A leucine in one of the helices of GlcG, a protein from Oceanospirillales, was the meeting point for the side chains that a 90-residue minibinder presented from its third helix. Structures and binding outcomes alike came from prediction, and none was measured.

Target sequence: MKVRHCLTDKDVQSIANAARHFAQQHNWPVAIAIVDDGGHLLNLQRLEDAAPMTVEMATAKARTAALTRRPTQFYEELILGQGRLSFLATPMTGLLEGGLPIYVRDNVIGAIAVSGVSSAQDTQVAQSGIDALEQA

Starting binder sequence: SNFMSDKEIKEFLQKALEYILWFKYMLSKTDDPDEMYKLLSEKESFMNMLRETIEELEEEKEEDPGEKERIEFLIKTLEEMIEELEKMNN

Predicted structure:
Amino acid sequence: MKVRHCLTDKDVQSIANAARHFAQQHNWPVAIAIVDDGGHLLNLQRLEDAAPMTVEMATAKARTAALTRRPTQFYEELILGQGRLSFLATPMTGLLEGGLPIYVRDNVIGAIAVSGVSSAQDTQVAQSGIDALEQA
Amino acid sequence: SNFMSDKEIKEFLQKALEYILWFKYMLSKTDDPDEMYKLLSEKESFMNMLRETIEELEEEKEEDPGEKERIEFLIKTLEEMIEELEKMNN
């Protein structure tokens, strides 16, 4: 059996608090989702004035980032940048930028995603959460 | 020029894609026939808005030859979005 790192409750709280703080400083009404490496929800925040659909979109992006081990920008670029709109026929959701894997060394241990503002701004909020994670 | 910038086109397409992904998600989740009917009606309205946008872009293409390639790209992308939305009807 292999030993793997996983996000602790303390790790999740640090990530969640940093992302929330960053979004609040910019007055960005977003939802923020954090999942484990299996795509299961660990934390969900809907900030003031975030539209209800942002919850579903953030959760979907976080799951996609964790399961595919890729930033969700990869899929947005496939669809809009490379013109591969037939990719929408797959069962995948969370195909917009705003979801990022969380790494320890070379391993994905979870993901964070954000929805509610522009795709680039969603990613900035997500990255601010990752930046707060203490190195194990 | 009067036509959309590259940034404005990208933002428009990102919003359209977000709405398409919302339909995809909600249609896969919904079990209630009344909610399903409302979602499909809203999807049809969105597809009609895209069709009207294409008609406007075809006219703009004739009026602004300097923007022809960018307008054709946008038209093609919207046509493909409509095709994918139609597949969601079953």
């Amino acid at each position: 059996m292999k030993v793997r790192h996983c996000l602790t409750d303390k790790d999740v709280q640090s990530i969640a608090n940093a992302a929330r703080h960053f979004a609040q400083q910019h007055n960005w009404p977003v939802a923020i989702a954090i999942v484990d490496d299996g795509g299961h929800l660990l934390n969900l925040q809907r900030l003031e004035d975030a539209a209800p659909m942002t919850v579903e979109m953030a959760t979907a992006k976080a799951r996609t980032a964790a399961l595919t081990r890729r930033p969700t920008q990869f899929y947005e670029e496939l669809i809009l940048g490379q013109g591969r709109l037939s990719f929408l026929a797959t069962p995948m959701t969370g195909l917009l930028e705003g979801g990022l894997p969380i790494y320890v060394r070379d391993n994905v241990i979870g993901a964070i995603a954000v929805s509610g503002v522009s795709s680039a701004q969603d990613t900035q909020v997500a990255q601010s959460g990752i930046d707060a994670l203490e190195q194990a | 020029s009067n036509f959309m910038s590259d940034k404005e086109i990208k933002e428009f397409l990102q919003k359209a894609l977000e709405y398409i992904l919302w339909f995809k998600y909600m249609l896969s989740k919904t079990d209630d026939p009344d909610e399903m009917y409302k979602l499909l009606s809203e999807k049809e309205s969105f597809m009609n808005m895209l069709r009207e946008t294409i008609e406007e872009l075809e006219e703009e293409k004739e009026e602004d030859p300097g923007e022809k390639e960018r307008i054709e790209f946008l038209i093609k992308t919207l046509e493909e979005m409509i095709e994918e939305l139609e597949k969601m009807n079953n």

That leucine was target L85, contacted by binder T77, E80, M81 and E84. The binder's first helix supplied the rest of the interface. Its L13, L17 and L21 lay along a hydrophobic patch formed by target I79, L80, L88, L95 and L96, while its E18 and W22 rested against target M53. Binder Q14 hydrogen-bonded to target E76, binder Y25 to target E56, and binder K24 to the backbone of target L88, T90 and M92.

The first round tested L17->I + M81->Q, and predicted binding worsened sharply. The variant had no reliable pose. Binder L17 had sat among target I79, L80, L88 and L96, and binder M81 against target L85. Branching near the backbone at one position or added polarity at the other could have spoiled this hydrophobic fit.

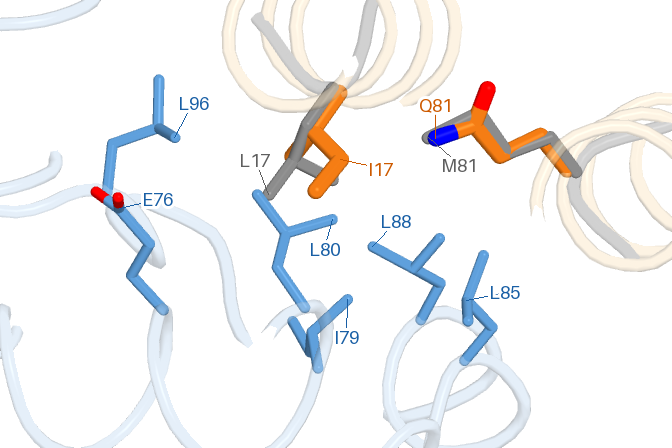
L17->I + M81->Q overlaid on the earlier pose near target L80, L85 and L88, with old side chains gray, new ones orange and target residues blue. In every panel, a dashed line is a polar contact in that particular model; the discussion ignores those that don't recur across predictions.

With L13->M + E18->Q, the binder was predicted to hold the target more loosely. Binder M13 still touched target L80, but Q18 kept target L96 while losing M53, and binder E84 left target L85. Thinner packing may explain the decline, though neither substitution could be singled out.

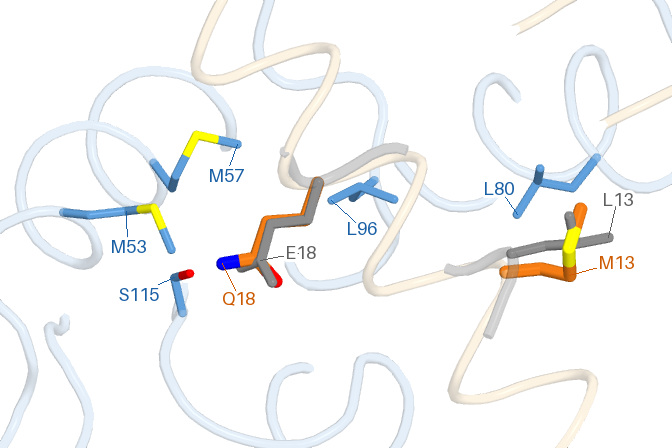
L13->M + E18->Q beside target M53, L80 and L96.

K10->R + Y19->H came out a winner for predicted binding and was carried forward. Binder K10 had made no lasting contact, whereas R10 formed salt bridges with target E76 and E77 and leaned on L80. Arginine's broad, positively charged tip suits neighboring carboxylates. Position 19 stayed off the target, so R10 was the likelier contributor, although it was not tested alone.

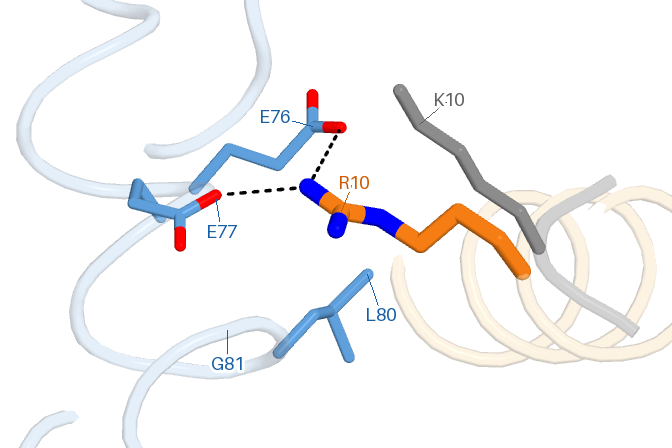
K10->R beside target E76, E77 and L80.

With W22->Y applied, predicted binding was roughly maintained, and the substitution was not kept. The smaller ring still covered target M53 but gave up E56, which binder M26 now touched. Either aromatic residue apparently served here.

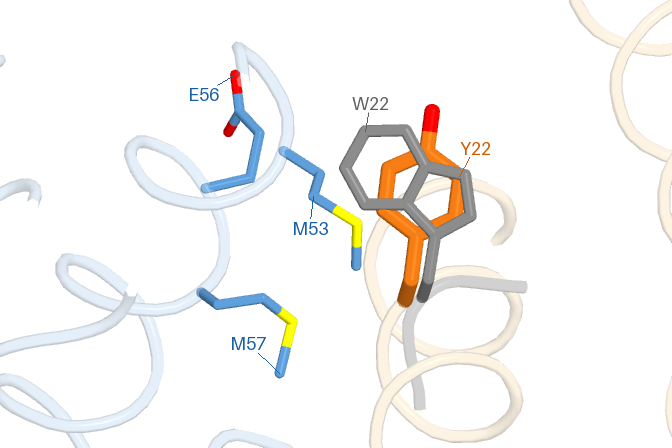
W22->Y beside target M53, E56 and M57.

For L21->E, the computed verdict was strongly destabilizing for binding, with no dependable pose. Binder L21 had been nestled among target M57, L88, T93, L95 and L96. A carboxylate there would shed its water without finding a compensating charge, a likely reason for the loss.

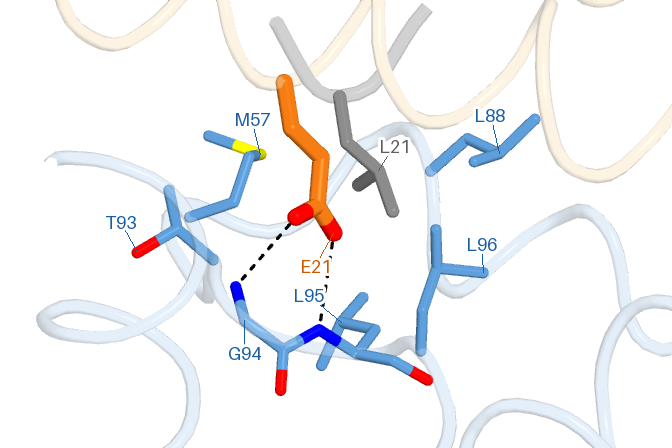
L21->E beside target M57, L88, L95 and L96.

K24->Y + Y25->K greatly reduced predicted affinity. The complex could not be placed with confidence. Binder K24 had donated hydrogen bonds to the backbone of target L88, T90 and M92, and binder Y25 had bonded to target E56. Tyrosine probably could not imitate lysine's ammonium group among backbone carbonyls, but the paired change left the cause open.

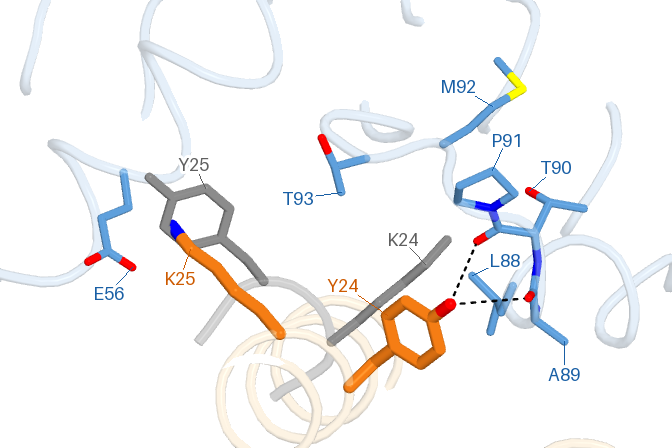
K24->Y + Y25->K beside target E56, L88, T90 and M92.

Under E18->L + Y25->N, modelled binding held about level, and the best design so far stayed in place. Binder L18 retained target M53 and L96 and added M57, fitting company for a leucine. Binder N25 preserved the hydrogen bond to target E56 with less packing, suggesting that an aromatic ring was dispensable there.

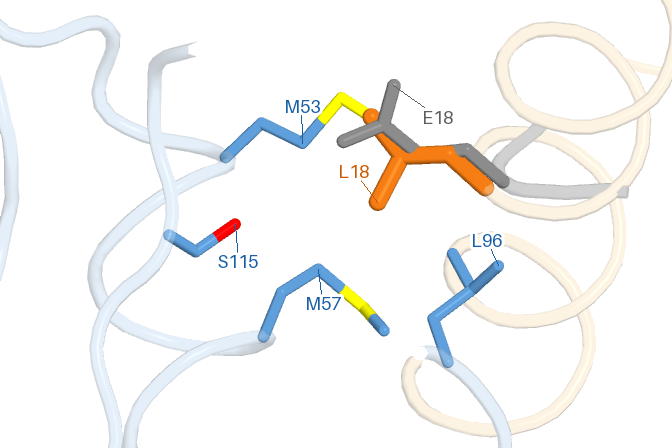
E18->L beside target M53, M57 and L96.

The next round, K24->M + E80->D, gave a binder expected to bind more loosely. Methionine resembles lysine in shape but cannot donate side-chain hydrogen bonds, and binder M24 merely rested on target L88. Since binder D80 still reached target L85, the lost backbone bonds were the more plausible cause.

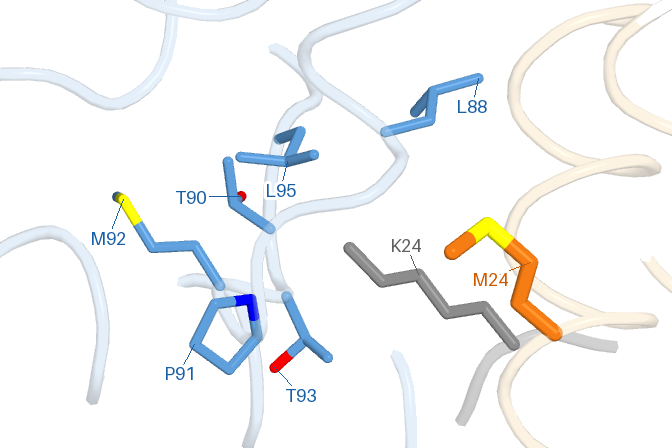
K24->M beside target L88, T90 and M92.

Q14->E ranked as a winner for predicted binding and joined the best design so far. Binder E14 still lay against target E76, but the hydrogen bond gave way to a close approach of like charges. That would ordinarily be unfavorable, and the contacts did not explain the gain.

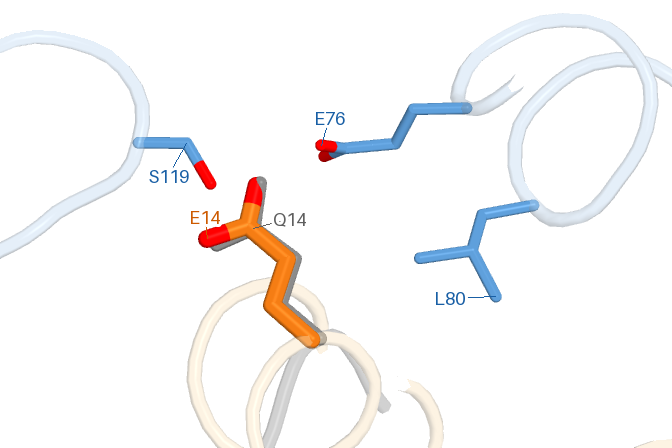
Q14->E beside target E76, L80 and S119.

With W22->Y + Y25->L applied, predicted binding was enhanced, and both were retained. Binder Y22 stayed on target M53, while L25 packed against target E56 and T93 without the former hydrogen bond. Binder K29 gained a salt bridge to target E56, M26 touched that same residue, and binder E18 bonded to target S115, although K24 lost its bond to target L88. W22->Y alone had been neutral earlier, which pointed to L25 or the combination, perhaps because smaller side chains let neighbors approach.

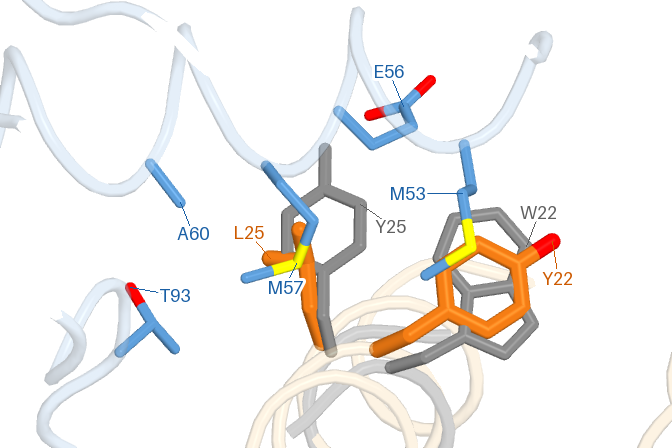
W22->Y + Y25->L beside target M53, E56 and T93.

The computed verdict on E18->F + K24->M was severely destabilizing for binding. No trustworthy pose emerged. The pair removed the hydrogen bonds from binder E18 to target S115 and from binder K24 to the target's T90 and M92 backbone. K24->M had already featured in a milder loss, so the bulky F18 may have compounded it.

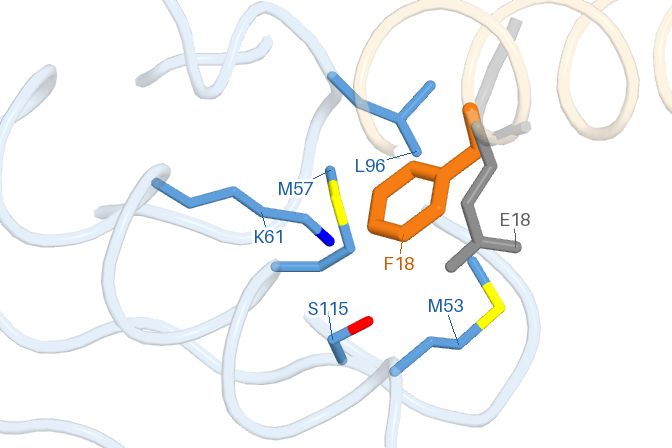
E18->F overlaid on the earlier pose near target M53, L96 and S115.

L17->I + E84->W lowered predicted affinity. Binder I17 kept target L80 and L96 but no longer reached I79 or L88. Binder W84 lay on target S86 and A89 instead of L85 and L88, and binder T77 and M81 also lost target L85. Both helices thus seemed to fit the hydrophobic patch less well.

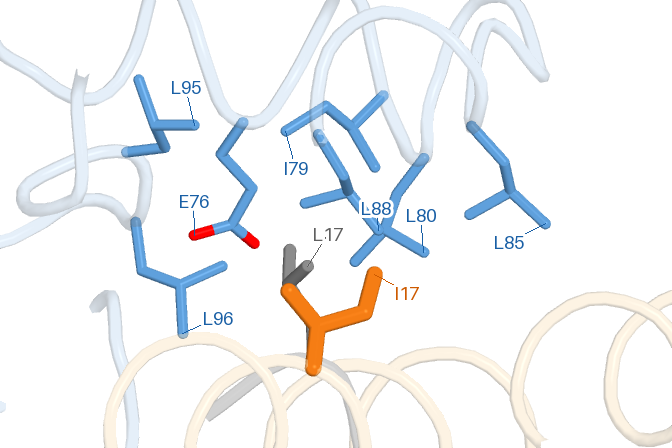
L17->I beside target I79, L80, L88 and L96.

With K24->E alone, modelled binding worsened greatly. Binder E24 only grazed target L88, T90 and M92. Backbone carbonyls accept hydrogen bonds and carry partial negative charge, so they suit lysine and offer glutamate nothing. This round isolated the importance of K24 that the paired substitutions had suggested.

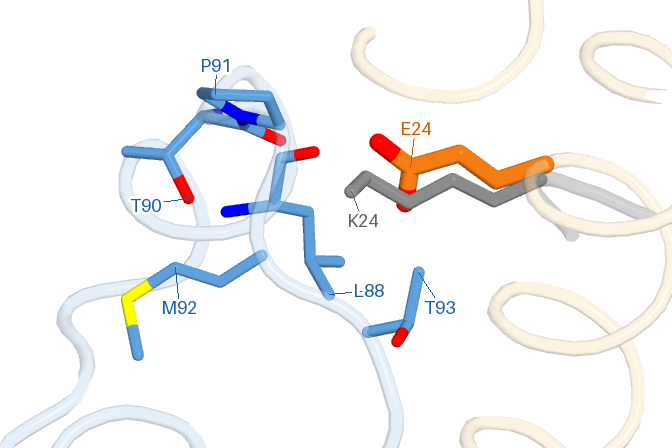
K24->E beside target L88, T90 and M92.

The L21->F + E80->A variant was predicted to bind much like the best design so far and was set aside. Binder F21 kept target L88 and L95 while trading M57 and L96 for I79 and T93, and binder A80 still touched target L85. The patch apparently had room for a larger hydrophobic residue, and position 80 seemed not to need its charge.

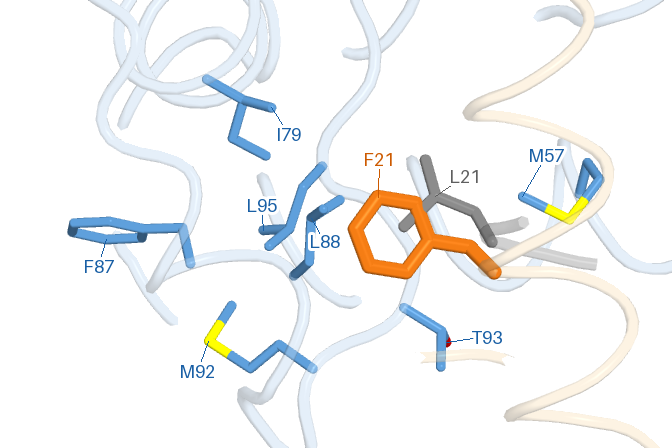
L21->F beside target M57, I79, L88 and L95.

E58->K + K76->R counted as neutral for predicted binding and was not adopted. These positions, in the binder's second and third helices, had no persistent contact with the target before or after, which presumably explains why even a charge reversal mattered little.

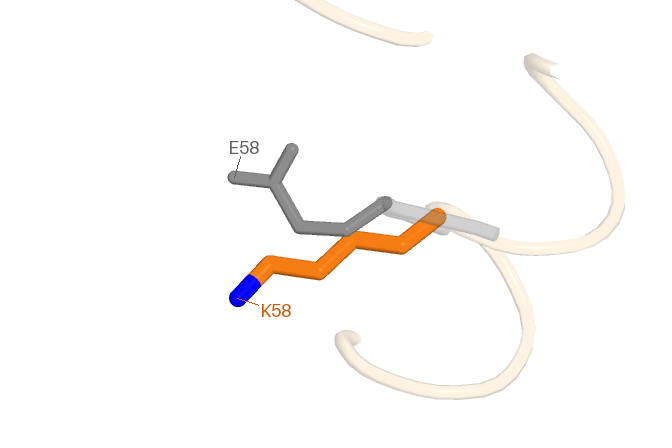
E58->K, with no target residue near enough to be drawn.

With E80->M + M81->H applied, predicted binding was heavily reduced. Binder M80 stayed against target L85, but H81 scarcely met it, and binder T77 and E84 lost it. Position 80 had kept this contact with every side chain tried, so suspicion fell on replacing the flexible, nonpolar M81 with a polar ring.

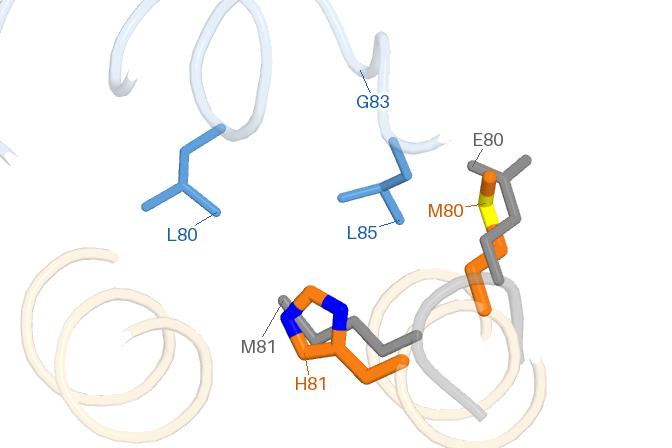
E80->M + M81->H beside target L80, G83 and L85.

L21->F + K24->I proved strongly destabilizing for computed binding. Binder F21 packed broadly, from target M57 to I79 and L96, but I24 only touched target T93 and made no backbone hydrogen bonds. Because F21 had been tolerated earlier, the extra hydrophobic contact probably could not make up for the missing lysine.

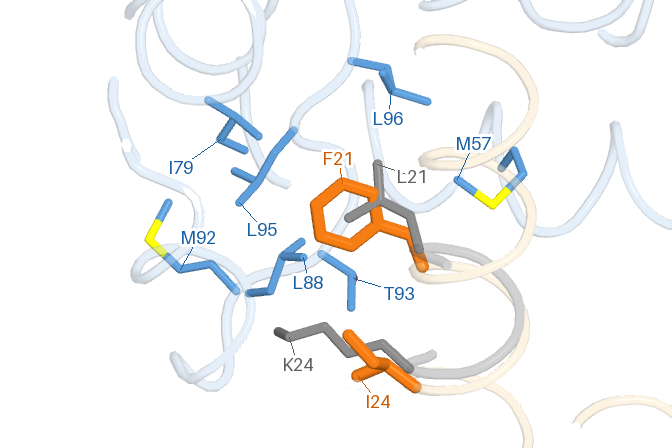
L21->F + K24->I beside target L88, M92, T93 and L95.

E18->D + E84->L was affinity-reducing in the prediction. Binder D18, shorter by one carbon, kept target L96 but lost M53 and the bond to S115. Binder L84 retained target L85 and L88, so the shortened reach at position 18 was the more visible defect.

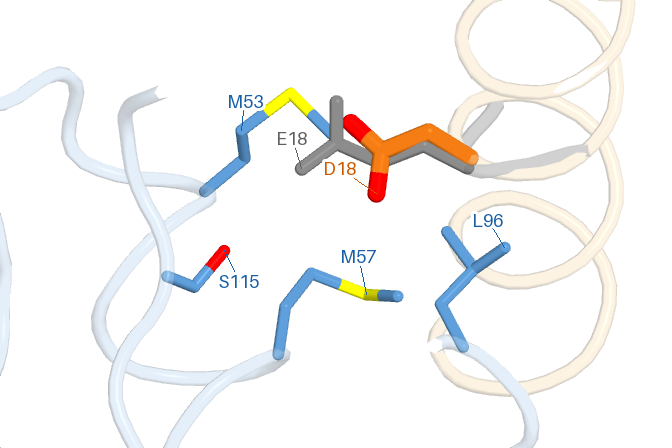
E18->D beside target M53, L96 and S115.

For E14->Y + E18->H, predicted binding worsened. Binder Y14 removed a negative charge near target E76 and E97, packed on E76, L80 and L96, and bonded to S119. However, binder H18 lost the bond to target S115, binder L13 left target L80, and binder E84 left target L85. These losses may have outweighed the tyrosine's new contacts.

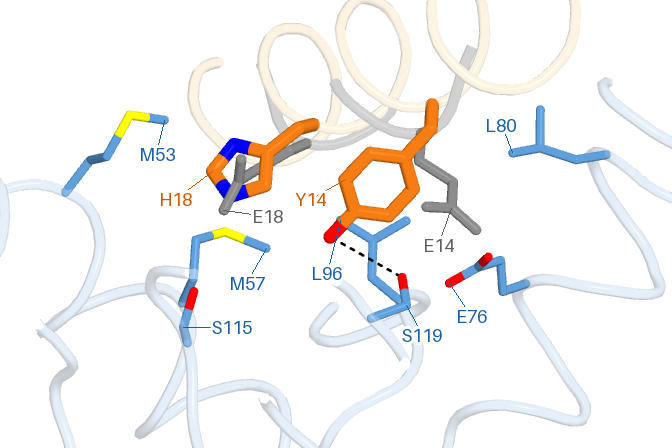
E14->Y + E18->H beside target E76, L96, S115 and S119.

The best design overall carried K10->R + Q14->E + Y19->H + W22->Y + Y25->L. It had a confidently modelled interface and was predicted to bind far better than the starting binder.

Final binder sequence: SNFMSDKEIREFLEKALEHILYFKLMLSKTDDPDEMYKLLSEKESFMNMLRETIEELEEEKEEDPGEKERIEFLIKTLEEMIEELEKMNN

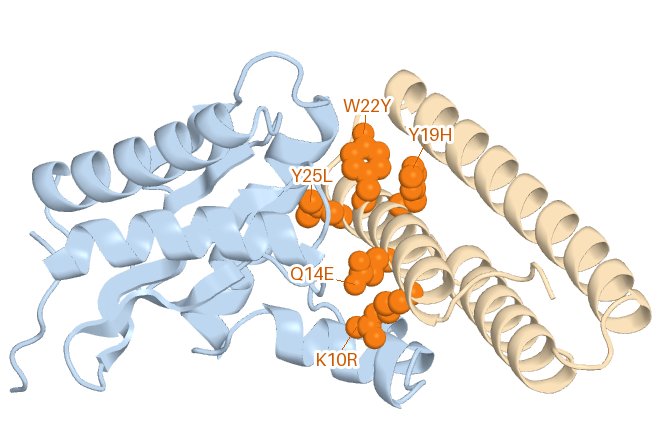
The final complex, with the target pale blue, the binder pale orange and side chains that differ from the start as orange spheres.

The predictions favored a hydrophobic core with well-placed polar contacts around it. On the binder, that meant leucine at 17 and leucine or phenylalanine at 21 for the patch around target L88 and L96, and methionine at 81 against target L85. Lysine at 24, bonded to the backbone of the target's T90 to M92 loop, was the clearest polar requirement, since every variant lacking it fared worse.

At the rim, the predictions favored binder R10 facing target E76 and E77, an aromatic residue at 22 over target M53, and leucine at 25 with K29 pairing with target E56. Glutamate was preferred to glutamine at binder position 14, for reasons the contacts left unclear. Binder position 18 did well with glutamate reaching target M53, L96 and S115, and leucine was tolerated there in one pairing.

The clearest thing to avoid was a negative charge at binder position 21 or 24. Isoleucine at 17, polar residues at 81, and aspartate, glutamine or a ring at 18 also accompanied weaker predicted binding, though each was tested only alongside another substitution.